Designing a nanobody against a Paenibacillus DUF1871 protein

Target sequence: MVEEITKIINDWNPAEIYPLLHDEYQCEVSKIVELLSSFESKSTISKQIYDLFESCFGNEFRKPYHECEEITEILINIQSSK

Starting nanobody: QVQLQESGGGLVQPGGSLRLSCAASGSVDNIFFIGWYRQVPGKERELVATISRSGVLIFADSARGRFTISRGNAKNTVYLQMNNLKPEDTAVYYCWSLTPGRSLTRTWGQGTQVTVSS

Computed backbone of the complex, before any changes:
Amino acid sequence: MVEEITKIINDWNPAEIYPLLHDEYQCEVSKIVELLSSFESKSTISKQIYDLFESCFGNEFRKPYHECEEITEILINIQSSK
Amino acid sequence: QVQLQESGGGLVQPGGSLRLSCAASGSVDNIFFIGWYRQVPGKERELVATISRSGVLIFADSARGRFTISRGNAKNTVYLQMNNLKPEDTAVYYCWSLTPGRSLTRTWGQGTQVTVSS
């Protein structure tokens, strides 16, 4: 689960960091894992992911909210696959 | 711009199998996700299965254990193998891709009907 989410978040690279270290988003991924285990709605998880990256990266996070919704749709199905 | 063409749908009896194919063309080198959604009339499209650029496989609960997703030798074709089909799997199946850019861009295929009926 953590490994899969790490690959997805690194591929997404929401703060557009180059070169990207494998563990760049390690703390954010850990919080995302907790969110996916919380039984919250898709809309709540999307908002919390947006707020997480905005808080962590400020002006370097420029992805629009609807991208967080796209990513959340995919991520919630990783939890379901368990 | 990515373009998606599905094939392989049809009528099958319960317990049967179908293999859907999706050929992607255009700007395919940077596809972030490619896979399938399905839509029952009157309901929203729902994820069935997808594969990421890095090879992460993602399945909805309804597909888990029964469906598999794979890429062909050419990276621009993706397959959905559907086994042990049930009447509730009856839907239009859409190939779908997500491509990076200034924002993530969705592309949809035209859809292929899958009907599971005795």
């Amino acid at each position: 689960m953590v490994e899969e989410i790490t690959k997805i978040i690194n591929d997404w690279n929401p703060a557009e960091i180059y070169p990207l270290l494998h563990d760049e988003y390690q703390c954010e991924v850990s919080k995302i894992v907790e969110l996916l285990s919380s039984f919250e709605s898709k809309s709540t998880i999307s908002k919390q992911i947006y707020d997480l990256f905005e808080s962590c990266f400020g002006n370097e996070f420029r992805k629009p909210y609807h991208e967080c919704e796209e990513i959340t749709e995919i991520l919630i199905n990783i939890q379901s696959s368990k | 711009q990515v373009q998606l063409q599905e094939s392989g749908g049809g009528l099958v009896q319960p317990g049967g199998s179908l293999r859907l194919s999706c050929a992607a063309s255009g700007s395919v080198d940077n596809i972030f996700f490619i896979g399938w959604y399905r839509q029952v009339p009157g309901k929203e499209r729902e994820l069935v299965a997808t594969i990421s650029r890095s090879g992460v496989l993602i399945f909805a609960d309804s597909a888990r254990g029964r469906f598999t997703i794979s890429r062909g030798n050419a990276k621009n074709t993706v397959y959905l193998q559907m086994n042990n089909l049930k009447p509730e799997d009856t839907a239009v199946y859409y190939c779908w891709s997500l491509t990076p850019g200034r924002s993530l861009t969705r592309t949809w295929g035209q859809g292929t009907q899958v009907t599971v009926s005795s």

The target is a DUF1871 domain-containing protein from Paenibacillus, possibly just one domain of it. The site is mostly helical, with target E4, K7, I8, D11 and W12 on one side and a stretch from H66 to I78 on the other, flanked by loop residues. It mixes hydrophobic side chains with acidic ones. The binder is a 118-residue nanobody, numbered sequentially along its chain and not by an antibody scheme.

All structures and outcomes here are model predictions, so experiments could tell a different story. Each trial makes one or more replacements in the incumbent, the best design so far, and is compared with it.

Q: What does L104V do in the nanobody's CDR3?

A: Predicted affinity falls, and the replacement is dropped. Binder L104 rests against target E67 and I71, and its backbone hydrogen-bonds to E67. Valine keeps the E67 contacts but no longer reaches I71. In this pose, the shorter side chain probably leaves some hydrophobic surface uncovered.

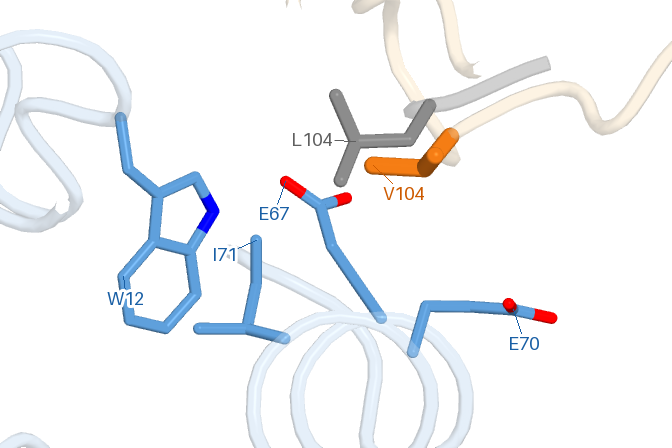
L104V with target W12, E67, E70 and I71, showing the old side chain in gray, the new one in orange and the target's residues in blue. Only one of the repeated predictions is pictured each time, with dashes for its possible hydrogen bonds; some don't hold up in repeat predictions, and the text doesn't count them.

Q: How does V56L fare in CDR2?

A: It is a poorer predicted binder, so valine stays. Binder V56 lies against target E4, K7 and I8, whereas leucine meets only E4 and I8. Elsewhere, binder S54 loses its hydrogen bond to target D11, and binder F32 and I58 part from target I71 and I74, respectively. The longer side chain may nudge its neighbours out of place.

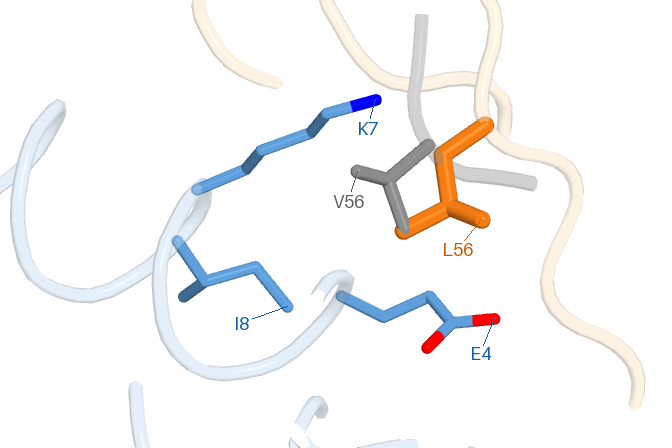
V56L with target E4, K7 and I8.

Q: What happens with F32L/S103Y, in CDR1 and CDR3?

A: Predicted affinity rises, and this design becomes the incumbent. Leucine at binder 32 keeps phenylalanine's contacts with target D11 and W12 but gives up I71. Binder S103 only grazes target P64, H66 and E67, while tyrosine settles against P64, a pairing that suits an aromatic ring. The backbones of binder G101 and R102 also gain hydrogen bonds to target K63. A better-seated CDR3 is a plausible explanation, though neither replacement can be credited alone.

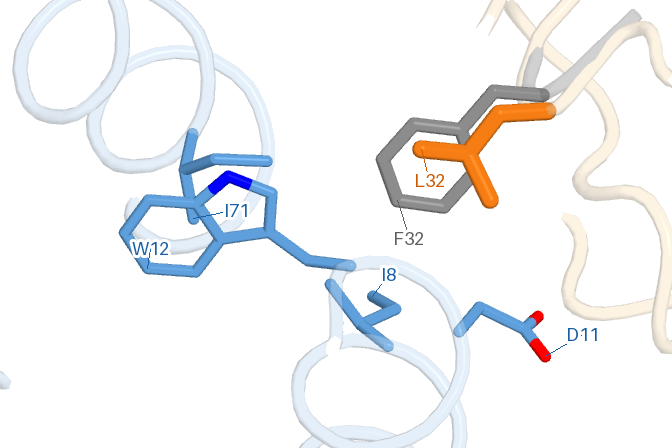
F32L with target I8, D11, W12 and I71.

Q: And Y103R, at the same CDR3 position?

A: This design is inferior by the score, and tyrosine is kept. Arginine still lies against target P64, but binder R102 loses its backbone hydrogen bond to target K63, and binder R106 stops packing against target E70. No salt bridge from the new arginine appears, despite target E67 nearby. A flat ring may steady this loop better than a flexible chain.

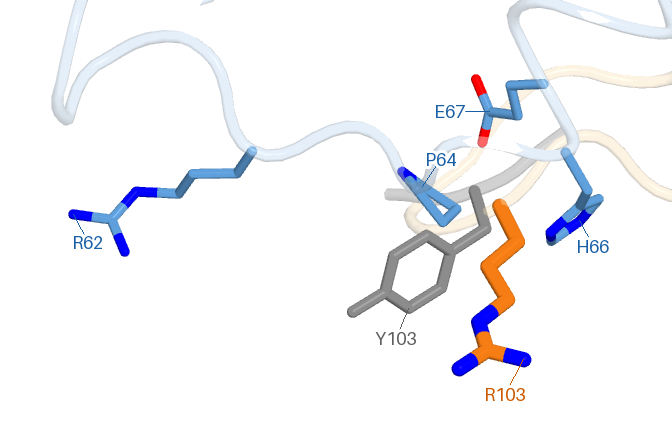
Y103R with target R62, P64, H66 and E67.

Q: What comes of L32H/S54E, in CDR1 and CDR2?

A: Predicted affinity is far lower, and the pair is discarded. In the incumbent, binder L32 sits against target D11 and W12, while binder S54 touches target K7 and hydrogen-bonds to D11. The variant cannot be placed reliably, so its contacts are unknown. Glutamate could repel D11, and polar histidine could be a poor substitute for leucine beside W12, but these are inferences from the old pose.

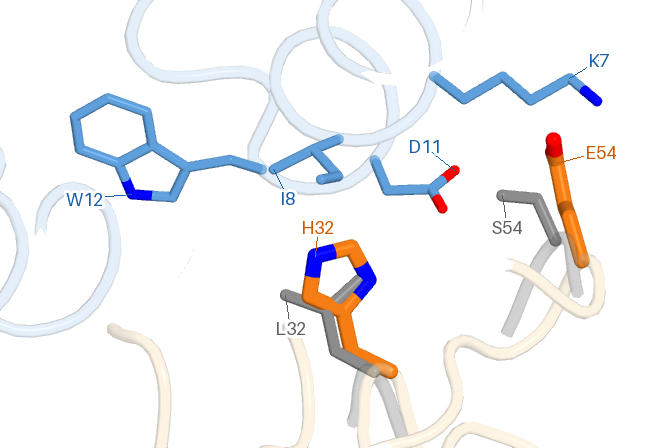
L32H/S54E with target K7, I8, D11 and W12.

Q: How does P100Q change things in CDR3?

A: It gives a better predicted binder and is carried forward in the new incumbent. Binder P100 has no lasting contact with the target, whereas glutamine hydrogen-bonds to the backbone of target D11 and W12. Its side-chain amide offers both reach and hydrogen-bonding groups that proline lacks. That gain seems to outweigh the loss of the backbone hydrogen bond from binder G101 to target K63.

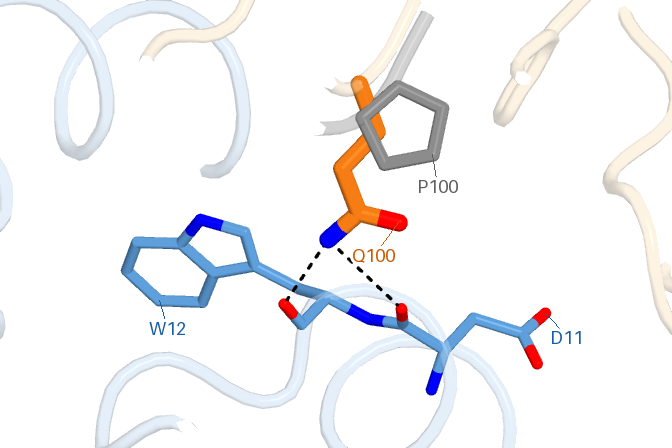
P100Q with target D11 and W12.

Q: What is the effect of I58V in CDR2?

A: Predicted affinity is about the same, and the incumbent stands. Binder I58 lies against target I74 and N77. Valine keeps these and also meets I78, while binder R106 loses its packing against target E70. Either branched hydrophobic side chain appears to suit this patch.

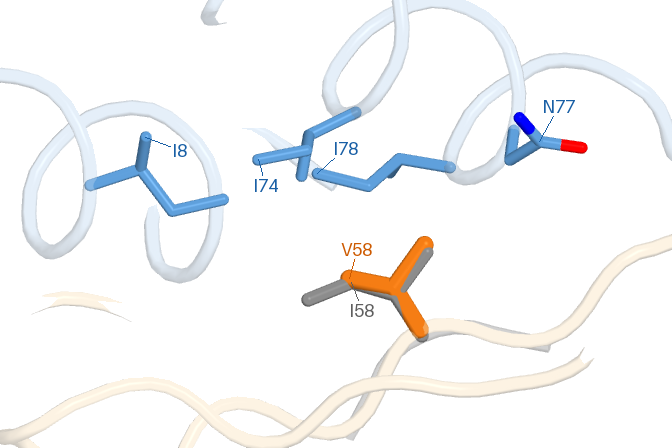
I58V with target I8, I74, N77 and I78.

Q: What about T50S, also in CDR2?

A: The result is a poorer predicted binder, so threonine remains. Both side chains only brush target I74, and the contacts do not explain the difference. Threonine's extra methyl group might help support the nanobody's own binding surface.

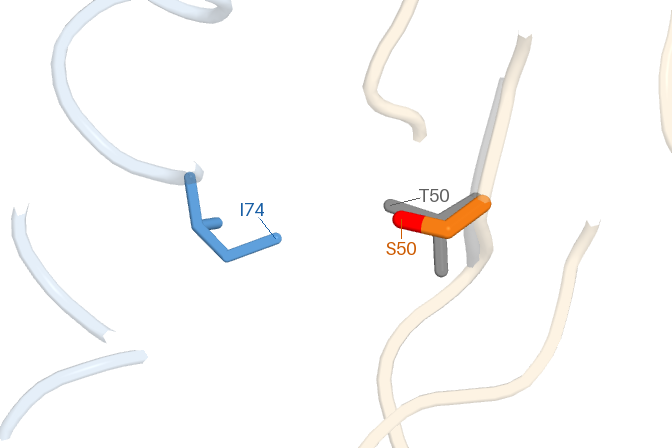
T50S with target I74.

Q: Where does the CDR2 pair R53Y/F59M lead?

A: Predicted affinity is lower, and neither replacement is kept. Before and after, binder 53 hardly meets target D11, and binder 59 hardly meets target N77. Binder R106 stops packing against target E70, but that also happens with I58V at no evident cost, so the contacts leave this outcome unexplained.

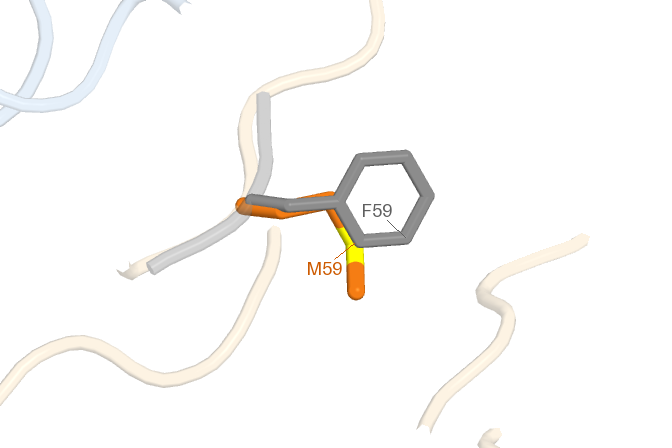
F59M, with no target residue close enough to be drawn.

Q: How does V28I perform in CDR1?

A: The score is essentially unchanged, and the incumbent holds. Neither valine nor isoleucine makes a stable contact with the target, so the added carbon presumably has nothing on that surface to cover.

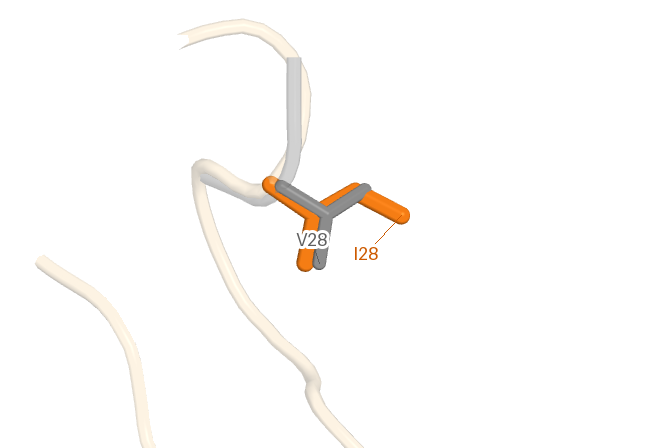
V28I, with no target residue close enough to be drawn.

Q: And D29F, next door?

A: Predicted affinity stays about level, so aspartate is retained. Swapping a negative charge for an aromatic ring is a big chemical change, but neither side chain engages the target consistently, which probably explains the indifference.

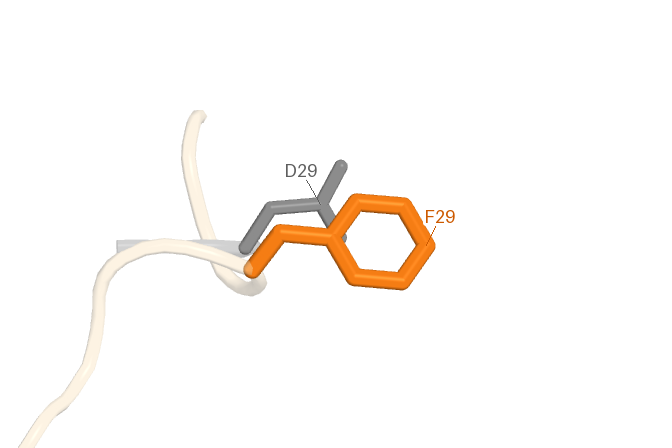
D29F, with no target residue close enough to be drawn.

Q: What does F33W/R106H do, in CDR1 and CDR3?

A: Predicted affinity falls, and the incumbent stays. Tryptophan at binder 33 covers target I8 and I74, as phenylalanine does. Histidine at binder 106 still lies against target E70, but a hydrogen bond takes the place of arginine's salt bridge. Binder F59 and R64 gain hydrogen bonds to target S81. Meanwhile, binder L47 and I58 part from target N77 and I74, respectively, and the backbone of binder S54 lets go of target D11. The missing charge pair, the bulkier ring or both could be responsible.

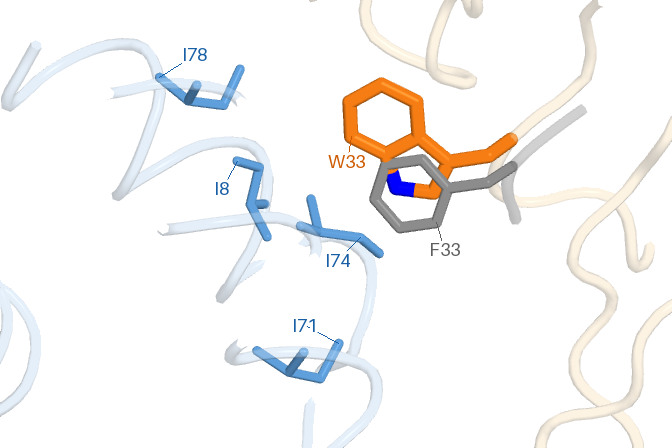
F33W with target I8, I71, I74 and I78.

Q: How does S54D/V56H turn out in CDR2?

A: It is a much poorer predicted binder and is set aside. Binder S54 hydrogen-bonds to target D11 through both backbone and side chain, whereas aspartate puts a negative charge next to that acid. Histidine at binder 56 keeps target K7 but loses E4. Binder R64 also loses its hydrogen bond to the backbone of target N77, although the backbone of binder L104 gains one to target H66. Repulsion is a likely contributor and would fit the earlier S54E result, but neither acid is tested alone.

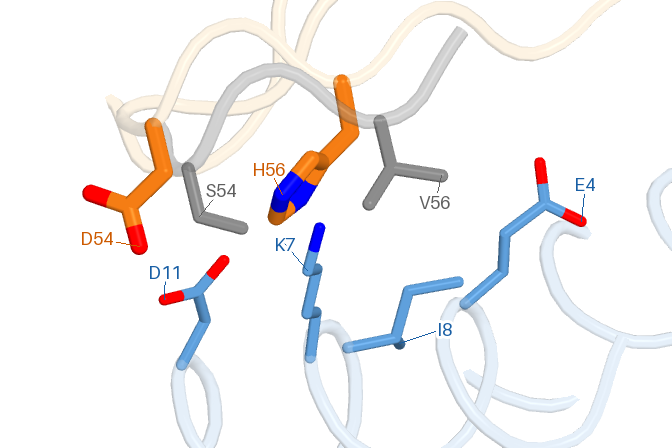
S54D/V56H with target E4, K7, I8 and D11.

Q: What follows from Q100S/Y103G in CDR3?

A: This design is far inferior by the score, so glutamine and tyrosine stay. Serine at binder 100 seems too short to reach the backbone of target D11 and W12, and forms no lasting contact. Glycine at binder 103 leaves target P64 and only skims K63 and E67. Binder R106 also stops packing against target E70. The loop loses hydrogen bonding and ring packing together, and their shares of the cost cannot be separated.

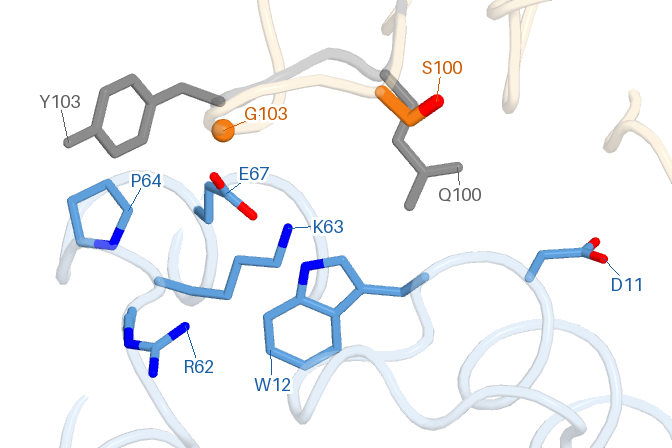
Q100S/Y103G with target D11, W12, R62, K63, P64 and E67.

Q: How does S54T/L104P compare, in CDR2 and CDR3?

A: Predicted affinity is much the same, and the incumbent is kept. Threonine at binder 54 preserves a hydrogen bond to target D11 and packs against it. Proline at binder 104 gives up leucine's contacts with target W12, E67 and I71, including the backbone hydrogen bond to E67.

The nanobody also shifts on the target. Binder F33 picks up target W12 and I71, and the backbone of binder L47 hydrogen-bonds to target E73. Binder L32, L47 and V56 lose their packing against target D11, N77 and E4, respectively. F33 may be covering the surface that leucine vacates, a compensation not seen with L104V.

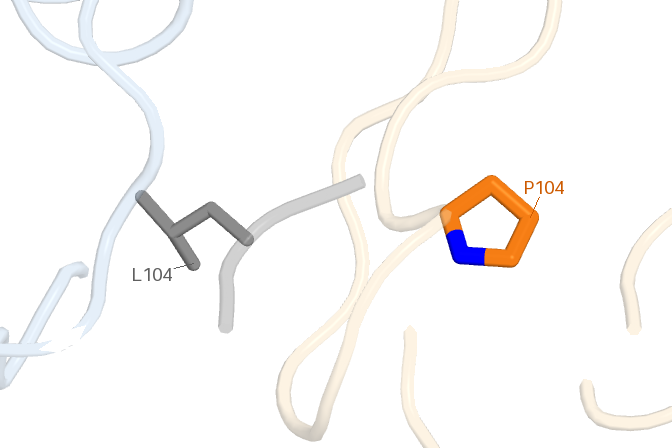
L104P, with the old binder laid onto the new pose and no target residue close enough to be drawn.

Q: What does F59Y bring to CDR2?

A: There is no real change in predicted affinity, and phenylalanine stays. Either ring only grazes target N77, and the added hydroxyl finds no evident partner on the target.

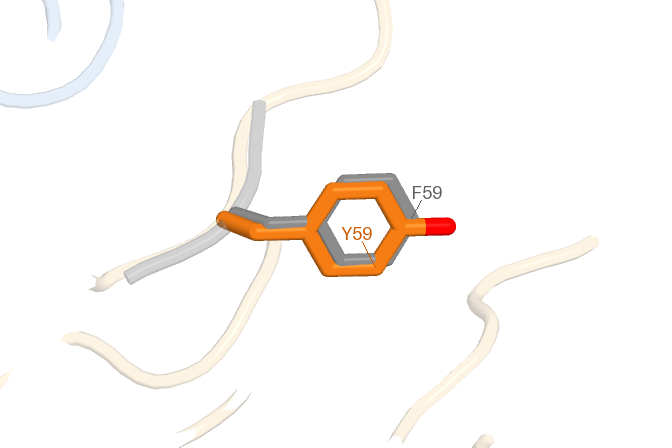
F59Y, with no target residue close enough to be drawn.

The best design overall carries F32L/P100Q/S103Y. It is a far better predicted binder than the starting nanobody, though its modelled interface is only moderately confident.

Final nanobody: QVQLQESGGGLVQPGGSLRLSCAASGSVDNILFIGWYRQVPGKERELVATISRSGVLIFADSARGRFTISRGNAKNTVYLQMNNLKPEDTAVYYCWSLTQGRYLTRTWGQGTQVTVSS

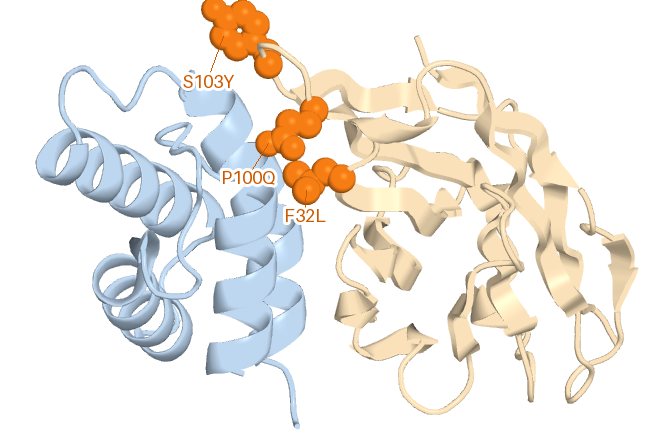
The whole final complex, with the target in pale blue, the binder in pale orange and the side chains that differ from the start as orange spheres.

For this target, the predictions favor hydrophobic cover over the helices. Binder L32 meets target W12, binder F33 spans target I8 and I74, and binder W96 and I58 also lie against I74, with valine an acceptable alternative at 58. In this pose, binder 104 suits a leucine long enough to reach target I71, while compact valine is preferred at binder 56, beside target E4 and K7.

Around that core, they favor glutamine at binder 100 to reach the backbone of target D11 and W12, and tyrosine at binder 103 against target P64. A small hydroxyl side chain at binder 54 appears to suit target D11, and arginine at binder 106 pairs with target E70, although both preferences rest on combined replacements.

The predictions argue against an acid at binder 54, larger side chains at 56, shortening 100 and 103 together, and trimming T50 to serine or L104 to valine. The replacements V28I, D29F and F59Y, away from the main interface, offer no predicted gain.